Researcher: The target is the regulatory protein RecX from Flavobacteriales.

Target sequence: MLYPSILKKLESYCAYQERSYKEIQLKLKLLKIEEELMEEYIIYLIEHNYLNEERFACSFARGKHNYKKWGRIRITNELKLHGVSSYNIKTALNEIKEEDYLQNFKELTEKEWNNTKEPLLQKKKRKVSDFLFRKGYESYLIFKKIEELCTLNG

Starting binder: MVDKFEEVFEVGAKLRKSGEEPDVEGLREGLVEAGSNDDEAFDFVDSLDDDQAEDLAEFAYPLYYV

Co-folded model of the target and the binder:
């Protein structure tokens, strides 16, 4: 038996933003729903189109890249933690156009480089690269761009 | 993760609800104000950067208030 008050809360939770299966399980746990009912709630949400793994993955990737400037490595790792399939992760990453990704990376790197007030060049390179690694960008992009910036500034 | 560090996520949700900045310092201060004695919770907060702290609060807010 699905409780109507719980359904209303789950529907609102999904309407607030796209949700992963794991996020729904967690919400149900916090609402103290019996484990044997959890699958029934999840099936309800899927059947009524409130819950969709591909939509979640795509919305997640777009949002984290556009607003948090995450690189593909971090987006991938976080989607894996959400239990998203490799197929849906690939679909989600393809929603980020390569030229937009590279432009956003360039702008982020230049901003961080200019804002890092470190007089020792090697320490500046390390600080900026560590920041970009935490954001989840590929090492070849990071090292190429930092070397480029060092050449322009000496 | 929420299972083990529920009070950290609840603090993050509360900061987001109040409009306060949910950075690492804010999370740590929130644990102190809540009276937490859980050294693992403080260690977890100390392991975050501010971007991760904000992400935690954004994740937690609808969990507790929506």
């Amino acid at each position: 038996m699905l409780y109507p008050s719980i359904l209303k809360k789950l529907e609102s939770y999904c309407a607030y933003q796209e949700r992963s299966y794991k996020e729904i399980q967690l919400k149900l746990k916090l609402l103290k729903i019996e484990e044997e009912l959890m699958e029934e709630y999840i099936i309800y949400l899927i059947e009524h189109n409130y819950l969709n793994e591909e939509r979640f993955a795509c919305s997640f990737a777009r949002g984290k890249h556009n607003y948090k400037k995450w690189g593909r490595i971090r987006i991938t790792n976080e989607l894996k933690l959400h239990g998203v399939s490799s197929y849906n992760i690939k679909t989600a990453l393809n929603e980020i156009k390569e030229e937009d990704y590279l432009q956003n990376f360039k702008e982020l790197t230049e901003k961080e480089w200019n804002n890092t007030k470190e007089p020792l060049l090697q320490k500046k390179k390390r600080k900026v690269s560590d920041f970009l690694f935490r954001k989840g960008y590929e090492s070849y992009l990071i090292f190429k761009k930092i070397e480029e910036l060092c050449t322009l500034n000496g | 993760m929420v299972d083990k560090f529920e009070e950290v996520f609840e603090v993050g949700a509360k900061l987001r609800k109040s409009g306060e900045e949910p950075d690492v310092e804010g999370l740590r201060e929130g644990l102190v104000e809540a009276g937490s004695n859980d050294d693992e919770a403080f260690d977890f907060v100390d392991s975050l950067d501010d971007d991760q702290a904000e992400d935690l609060a954004e994740f937690a807010y609808p969990l507790y208030y929506v």

All structures and binding changes here come from computational prediction, not observation.

What does the binder replacement F9->Y do?

Modeller: Predicted affinity is much lower. F9, in the first helix, has no lasting target contact, yet with the added hydroxyl the binder cannot be placed reliably. The contacts don't explain why.

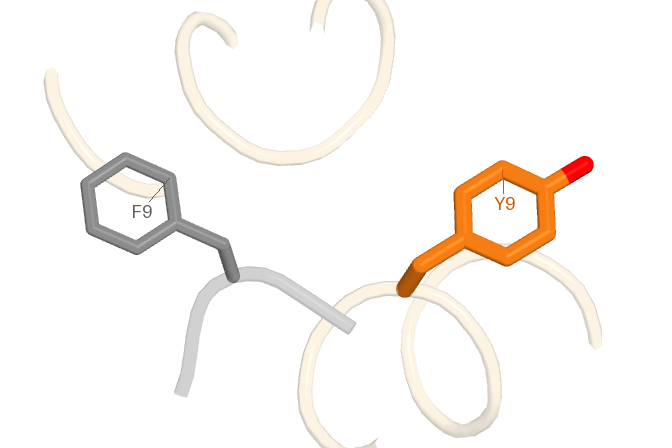
F9->Y overlaid on the parent's pose, with old side chain gray, new orange, and no target residue (blue in these close-ups) near enough to draw. Here and below, any dashes link polar atoms that lie close in one sampled model; the text goes by what most predictions agree on, which may be fewer bonds.

Researcher: What about E54->T with E58->K?

Modeller: The modelled interaction gets much weaker. Both glutamates, in the binder's fourth helix, form salt bridges with target K68, and the variant has no dependable pose. Removing one negative charge and reversing another probably suits that lysine poorly.

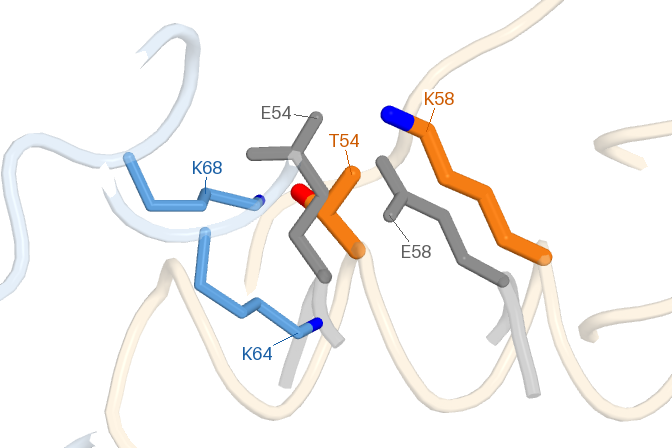
E54->T and E58->K with target K64 and K68.

Researcher: And R16->Y, in the first helix?

Modeller: It is predicted to strengthen binding, and this design becomes the parent sequence. Arginine and tyrosine both only graze the target's own Y16. Shedding positive charge near a basic surface may help, but no new contact accounts for the gain.

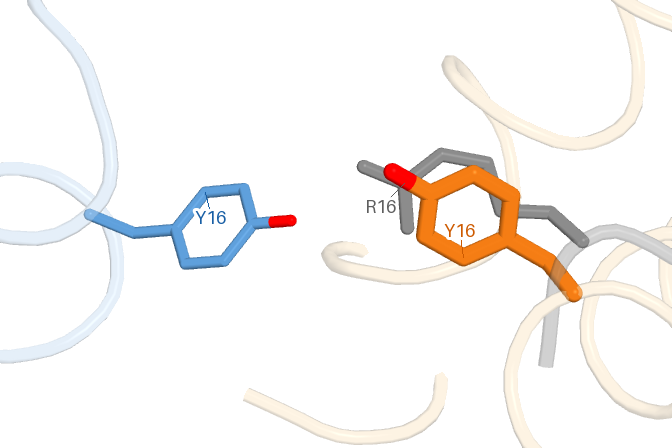
Binder R16->Y beside target Y16.

Researcher: How do F59->V, Y61->F and L63->D fare together?

Modeller: They are predicted to be very damaging, leaving the binder's position uncertain. In the parent, F59 rests on target L26 and Y61 on target Y16. L63 nestles among target Y13, L26, K27 and L30, with a backbone hydrogen bond to K27. Charge in that largely hydrophobic site is a plausible cost, though the replacements aren't separated.

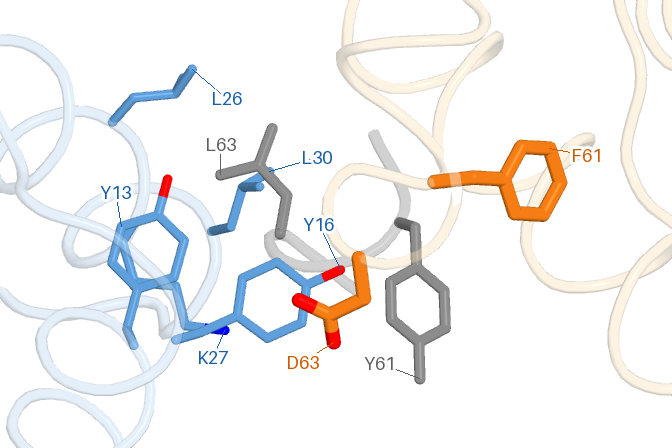
L63->D and Y61->F overlaid on the parent's pose, with target Y13, Y16, L26, K27 and L30.

Researcher: What happens with Y16->H and F59->H?

Modeller: This design is far inferior by the score and has no reliable placement. Smaller, more polar rings replace one that brushes target Y16 and one that lies against target L26. Poorer hydrophobic packing may be responsible.

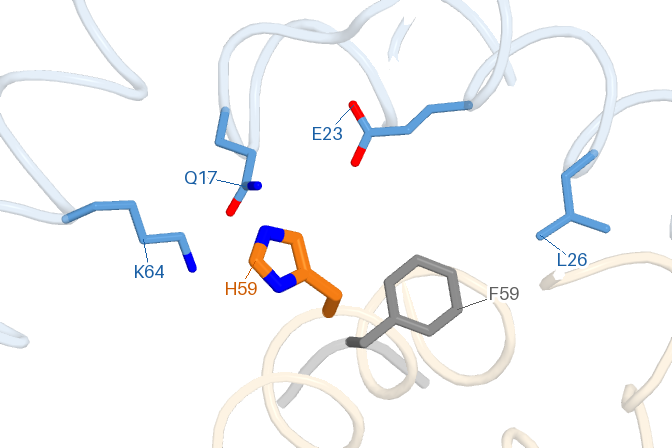
F59->H with target Q17, E23, L26 and K64.

Researcher: And F5->Y, E7->P and V11->A?

Modeller: Predicted affinity is lower. None of these positions, in or just before the first helix, holds a target contact before or after. Binder D49 and D51 gain salt bridges to target R74, and D51 a hydrogen bond to target W70, so the contacts leave the decline unexplained.

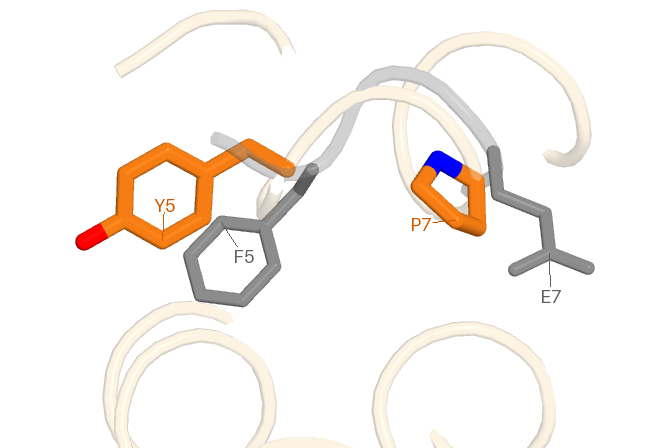
F5->Y and E7->P, with no target residue close enough to show.

Researcher: What do V2->W and P62->W do?

Modeller: They are predicted to weaken binding greatly. V2 leans on target L26, while P62 fits against target Y13 and Y16 and hydrogen-bonds to K27 through its backbone. With the tryptophans no trustworthy pose emerges, perhaps because one or both are too bulky.

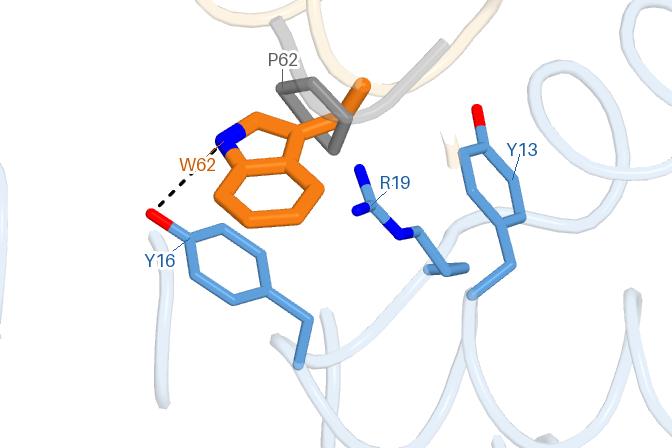
P62->W with target Y13, Y16 and R19.

Researcher: What about F59->G alone?

Modeller: The modelled interaction gets far weaker, with no settled pose. Glycine removes the ring covering target L26 and also tends to destabilize helices, so either effect could contribute.

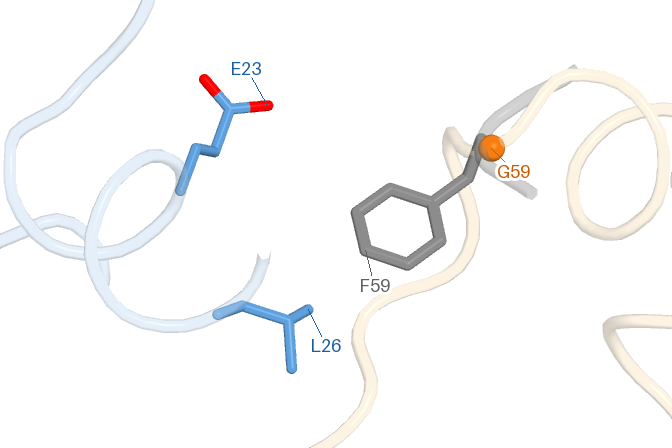
F59->G overlaid on the parent's pose, with target E23 and L26.

Researcher: And F59->H by itself?

Modeller: That too is predicted to be very damaging, and placement is again uncertain. Histidine keeps a ring, but a polar one. Alongside the glycine result, this suggests target L26 needs a large hydrophobic partner.

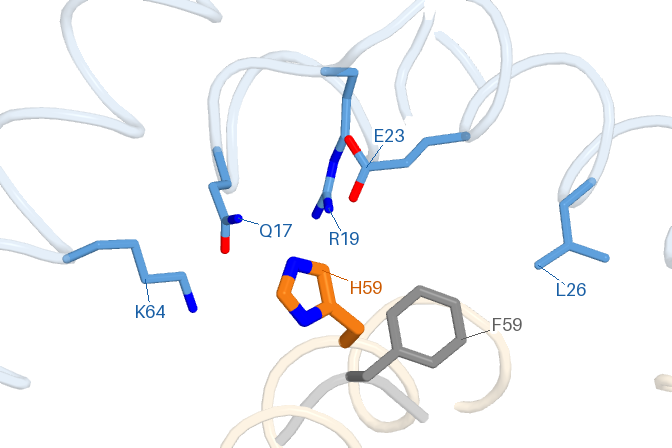
F59->H with target Q17, R19, E23, L26 and K64.

Researcher: How do D51->E and Q52->D fare, in the fourth helix?

Modeller: Predicted affinity is higher, and both join the parent sequence. Neither position held a stable contact in the preceding parent. Now E51 forms a salt bridge with target K135, and D52 with target R74. Longer reach and an extra negative charge plausibly suit this basic patch.

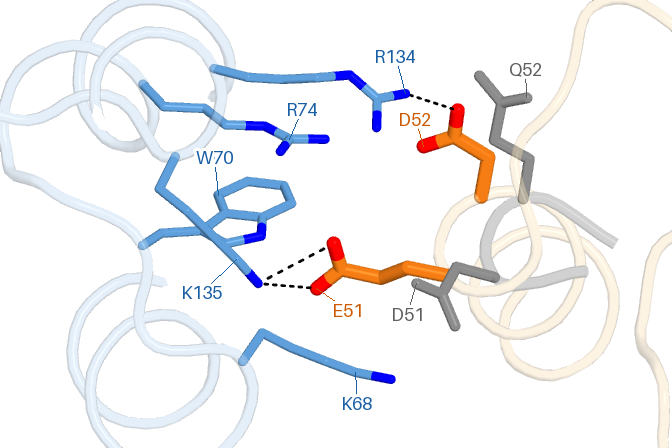
D51->E and Q52->D with target K68, W70, R74, R134 and K135.

Researcher: What about E54->Y with D55->H?

Modeller: The pair is predicted to weaken binding sharply. Two salt bridges to target K68 disappear: Y54 scarcely reaches the lysine and H55 merely lies against it. Ring packing seems a poor substitute for charge pairing here.

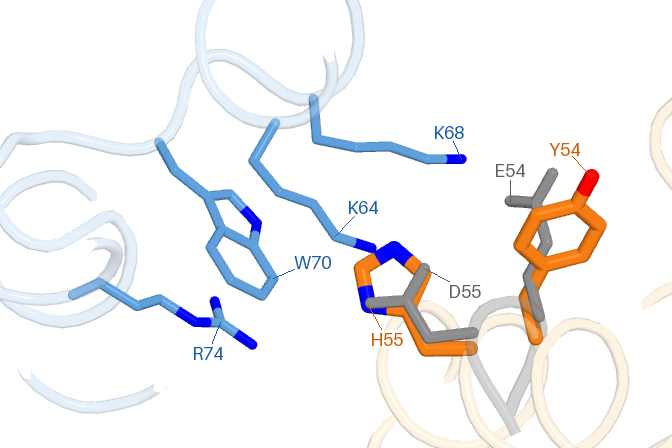
E54->Y and D55->H with target K64, K68, W70 and R74.

Researcher: And V2->D, E6->F and F9->Y together?

Modeller: The modelled interaction gets stronger, and all three enter the parent sequence. Where E6 only skimmed target L30, F6 packs against target L26, K29 and L30. D2 loosens valine's hold on L26, which Y9 now just reaches. Binder M1 gains contacts with target K22, E23 and H82, while E54 loses its bridge to K68. The added hydrophobic coverage may explain the gain, but no replacement is isolated. F9->Y fared badly alone, so its effect apparently depends on context.

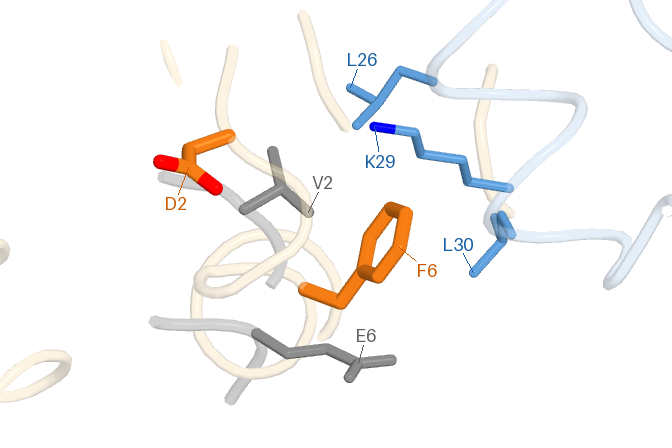
E6->F and V2->D with target L26, K29 and L30.

Researcher: What do K17->E and S18->A do?

Modeller: They are predicted to be tolerated, and the parent stays. Neither first-helix position engages the target in either form. Binder L63 loses contact with target L26, at no evident cost.

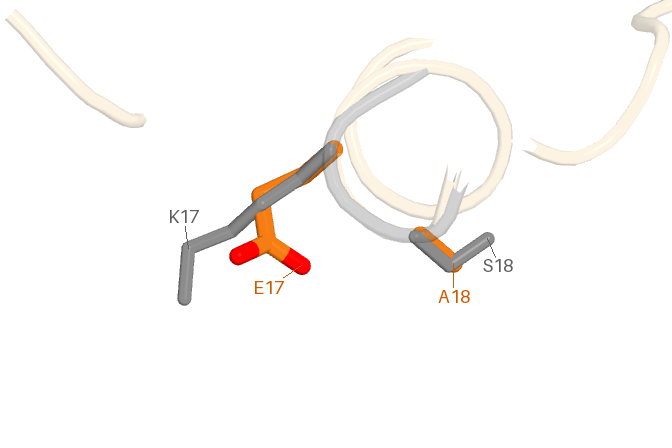
K17->E and S18->A, with no target residue near enough to draw.

Researcher: How about E21->P, P22->V and F44->L?

Modeller: Predicted affinity is far lower, although none holds a target contact before or after. Binder M1 loses its packing on target E23, and D3 on target K29, while P62 gains a backbone hydrogen bond to K27. Shifting a loop proline and shrinking a third-helix side chain might disturb the fold.

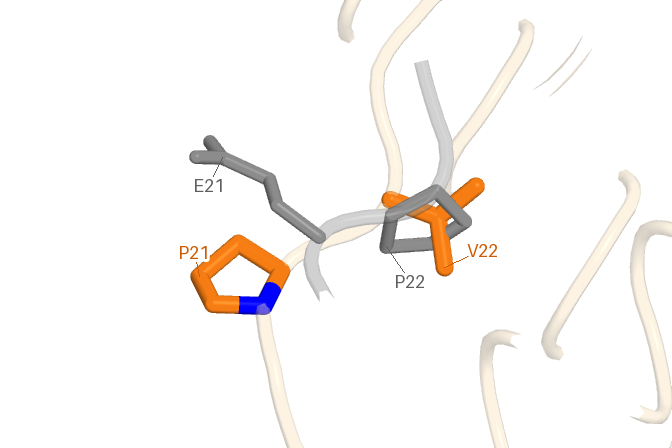
E21->P and P22->V, with no target residue in range.

Researcher: And E7->P with D23->T?

Modeller: Predicted affinity is about unchanged, so the parent is kept. Both positions remain off the interface, though binder D3 loses its salt bridge to target K29, suggesting that bridge is dispensable.

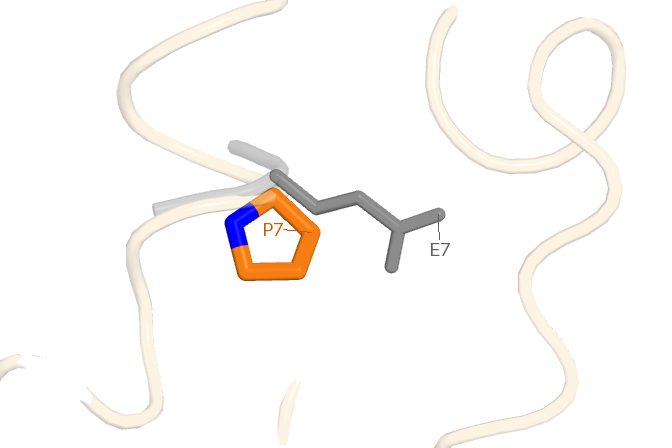
E7->P, with no target residue close enough to show.

Researcher: What does S36->V do?

Modeller: It is far inferior by the score, with no convincing pose. This loop serine has no regular target contact, so the interface offers no explanation. Branched, nonpolar valine may fit the loop poorly.

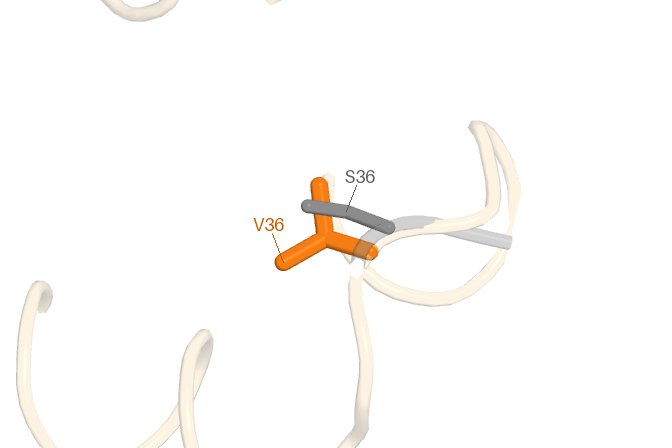
S36->V overlaid on the parent's pose, with no target residue near enough to draw.

Researcher: And D39->P?

Modeller: It is predicted to be tolerated, without displacing the parent. Neither residue engages the target, and proline is often accommodated near a helix's start, as here in the third.

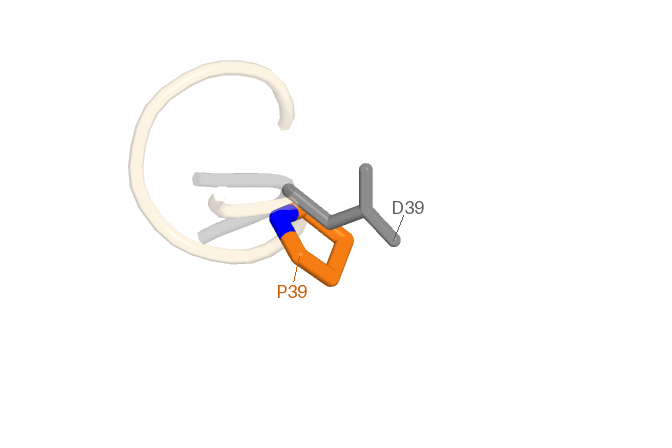
D39->P, with no target residue in range.

Researcher: What about binder E29->D?

Modeller: The modelled interaction stays much the same, as this second-helix position keeps its charge and remains off the interface. The parent is retained.

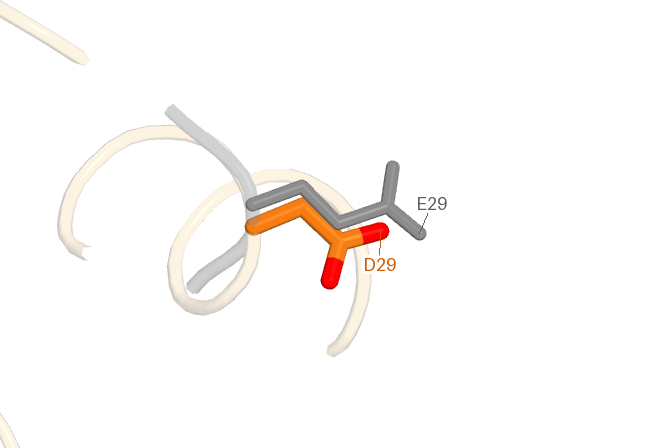
E29->D, with no target residue close enough to show.

Researcher: Which design is best overall, and what does this target want?

Modeller: The best carries V2->D, E6->F, F9->Y, R16->Y, D51->E and Q52->D, with a confidently modelled interface and much higher predicted affinity than the start.

Final binder: MDDKFFEVYEVGAKLYKSGEEPDVEGLREGLVEAGSNDDEAFDFVDSLDDEDAEDLAEFAYPLYYV

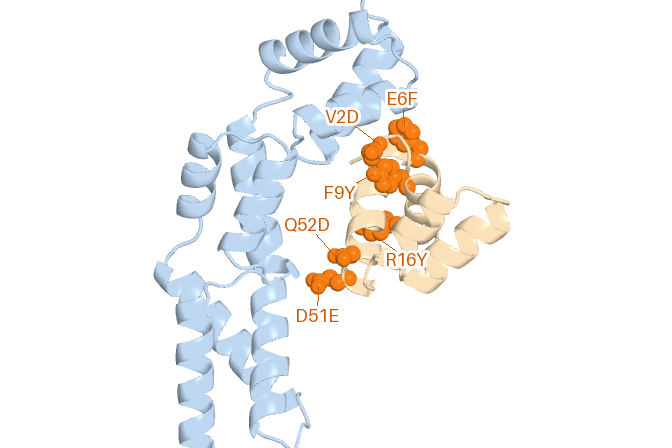
The final complex, with target pale blue, binder pale orange, and side chains differing from the start as orange spheres.

The predictions favor hydrophobic coverage of target Y13, Y16, L26 and L30. Binder F59 and L63 pack around L26, joined by F6, and Y64 adds contact with L30. Y61, compact P62 and V66 meet target Y16. The clearest single requirement is a large nonpolar side chain at binder position 59.

They also favor acidic binder residues facing the target's basic patch: D49 with R134, E51 with K135, D52 with R74, and D55 and E58 with K68.

They argue against stripping several acids from around target K68, and against small or polar residues at binder 59. Charge at 63 and bulk at 62 look risky, though both appear only in combinations. Even away from the interface, as at binder S36, a replacement can carry a large predicted cost.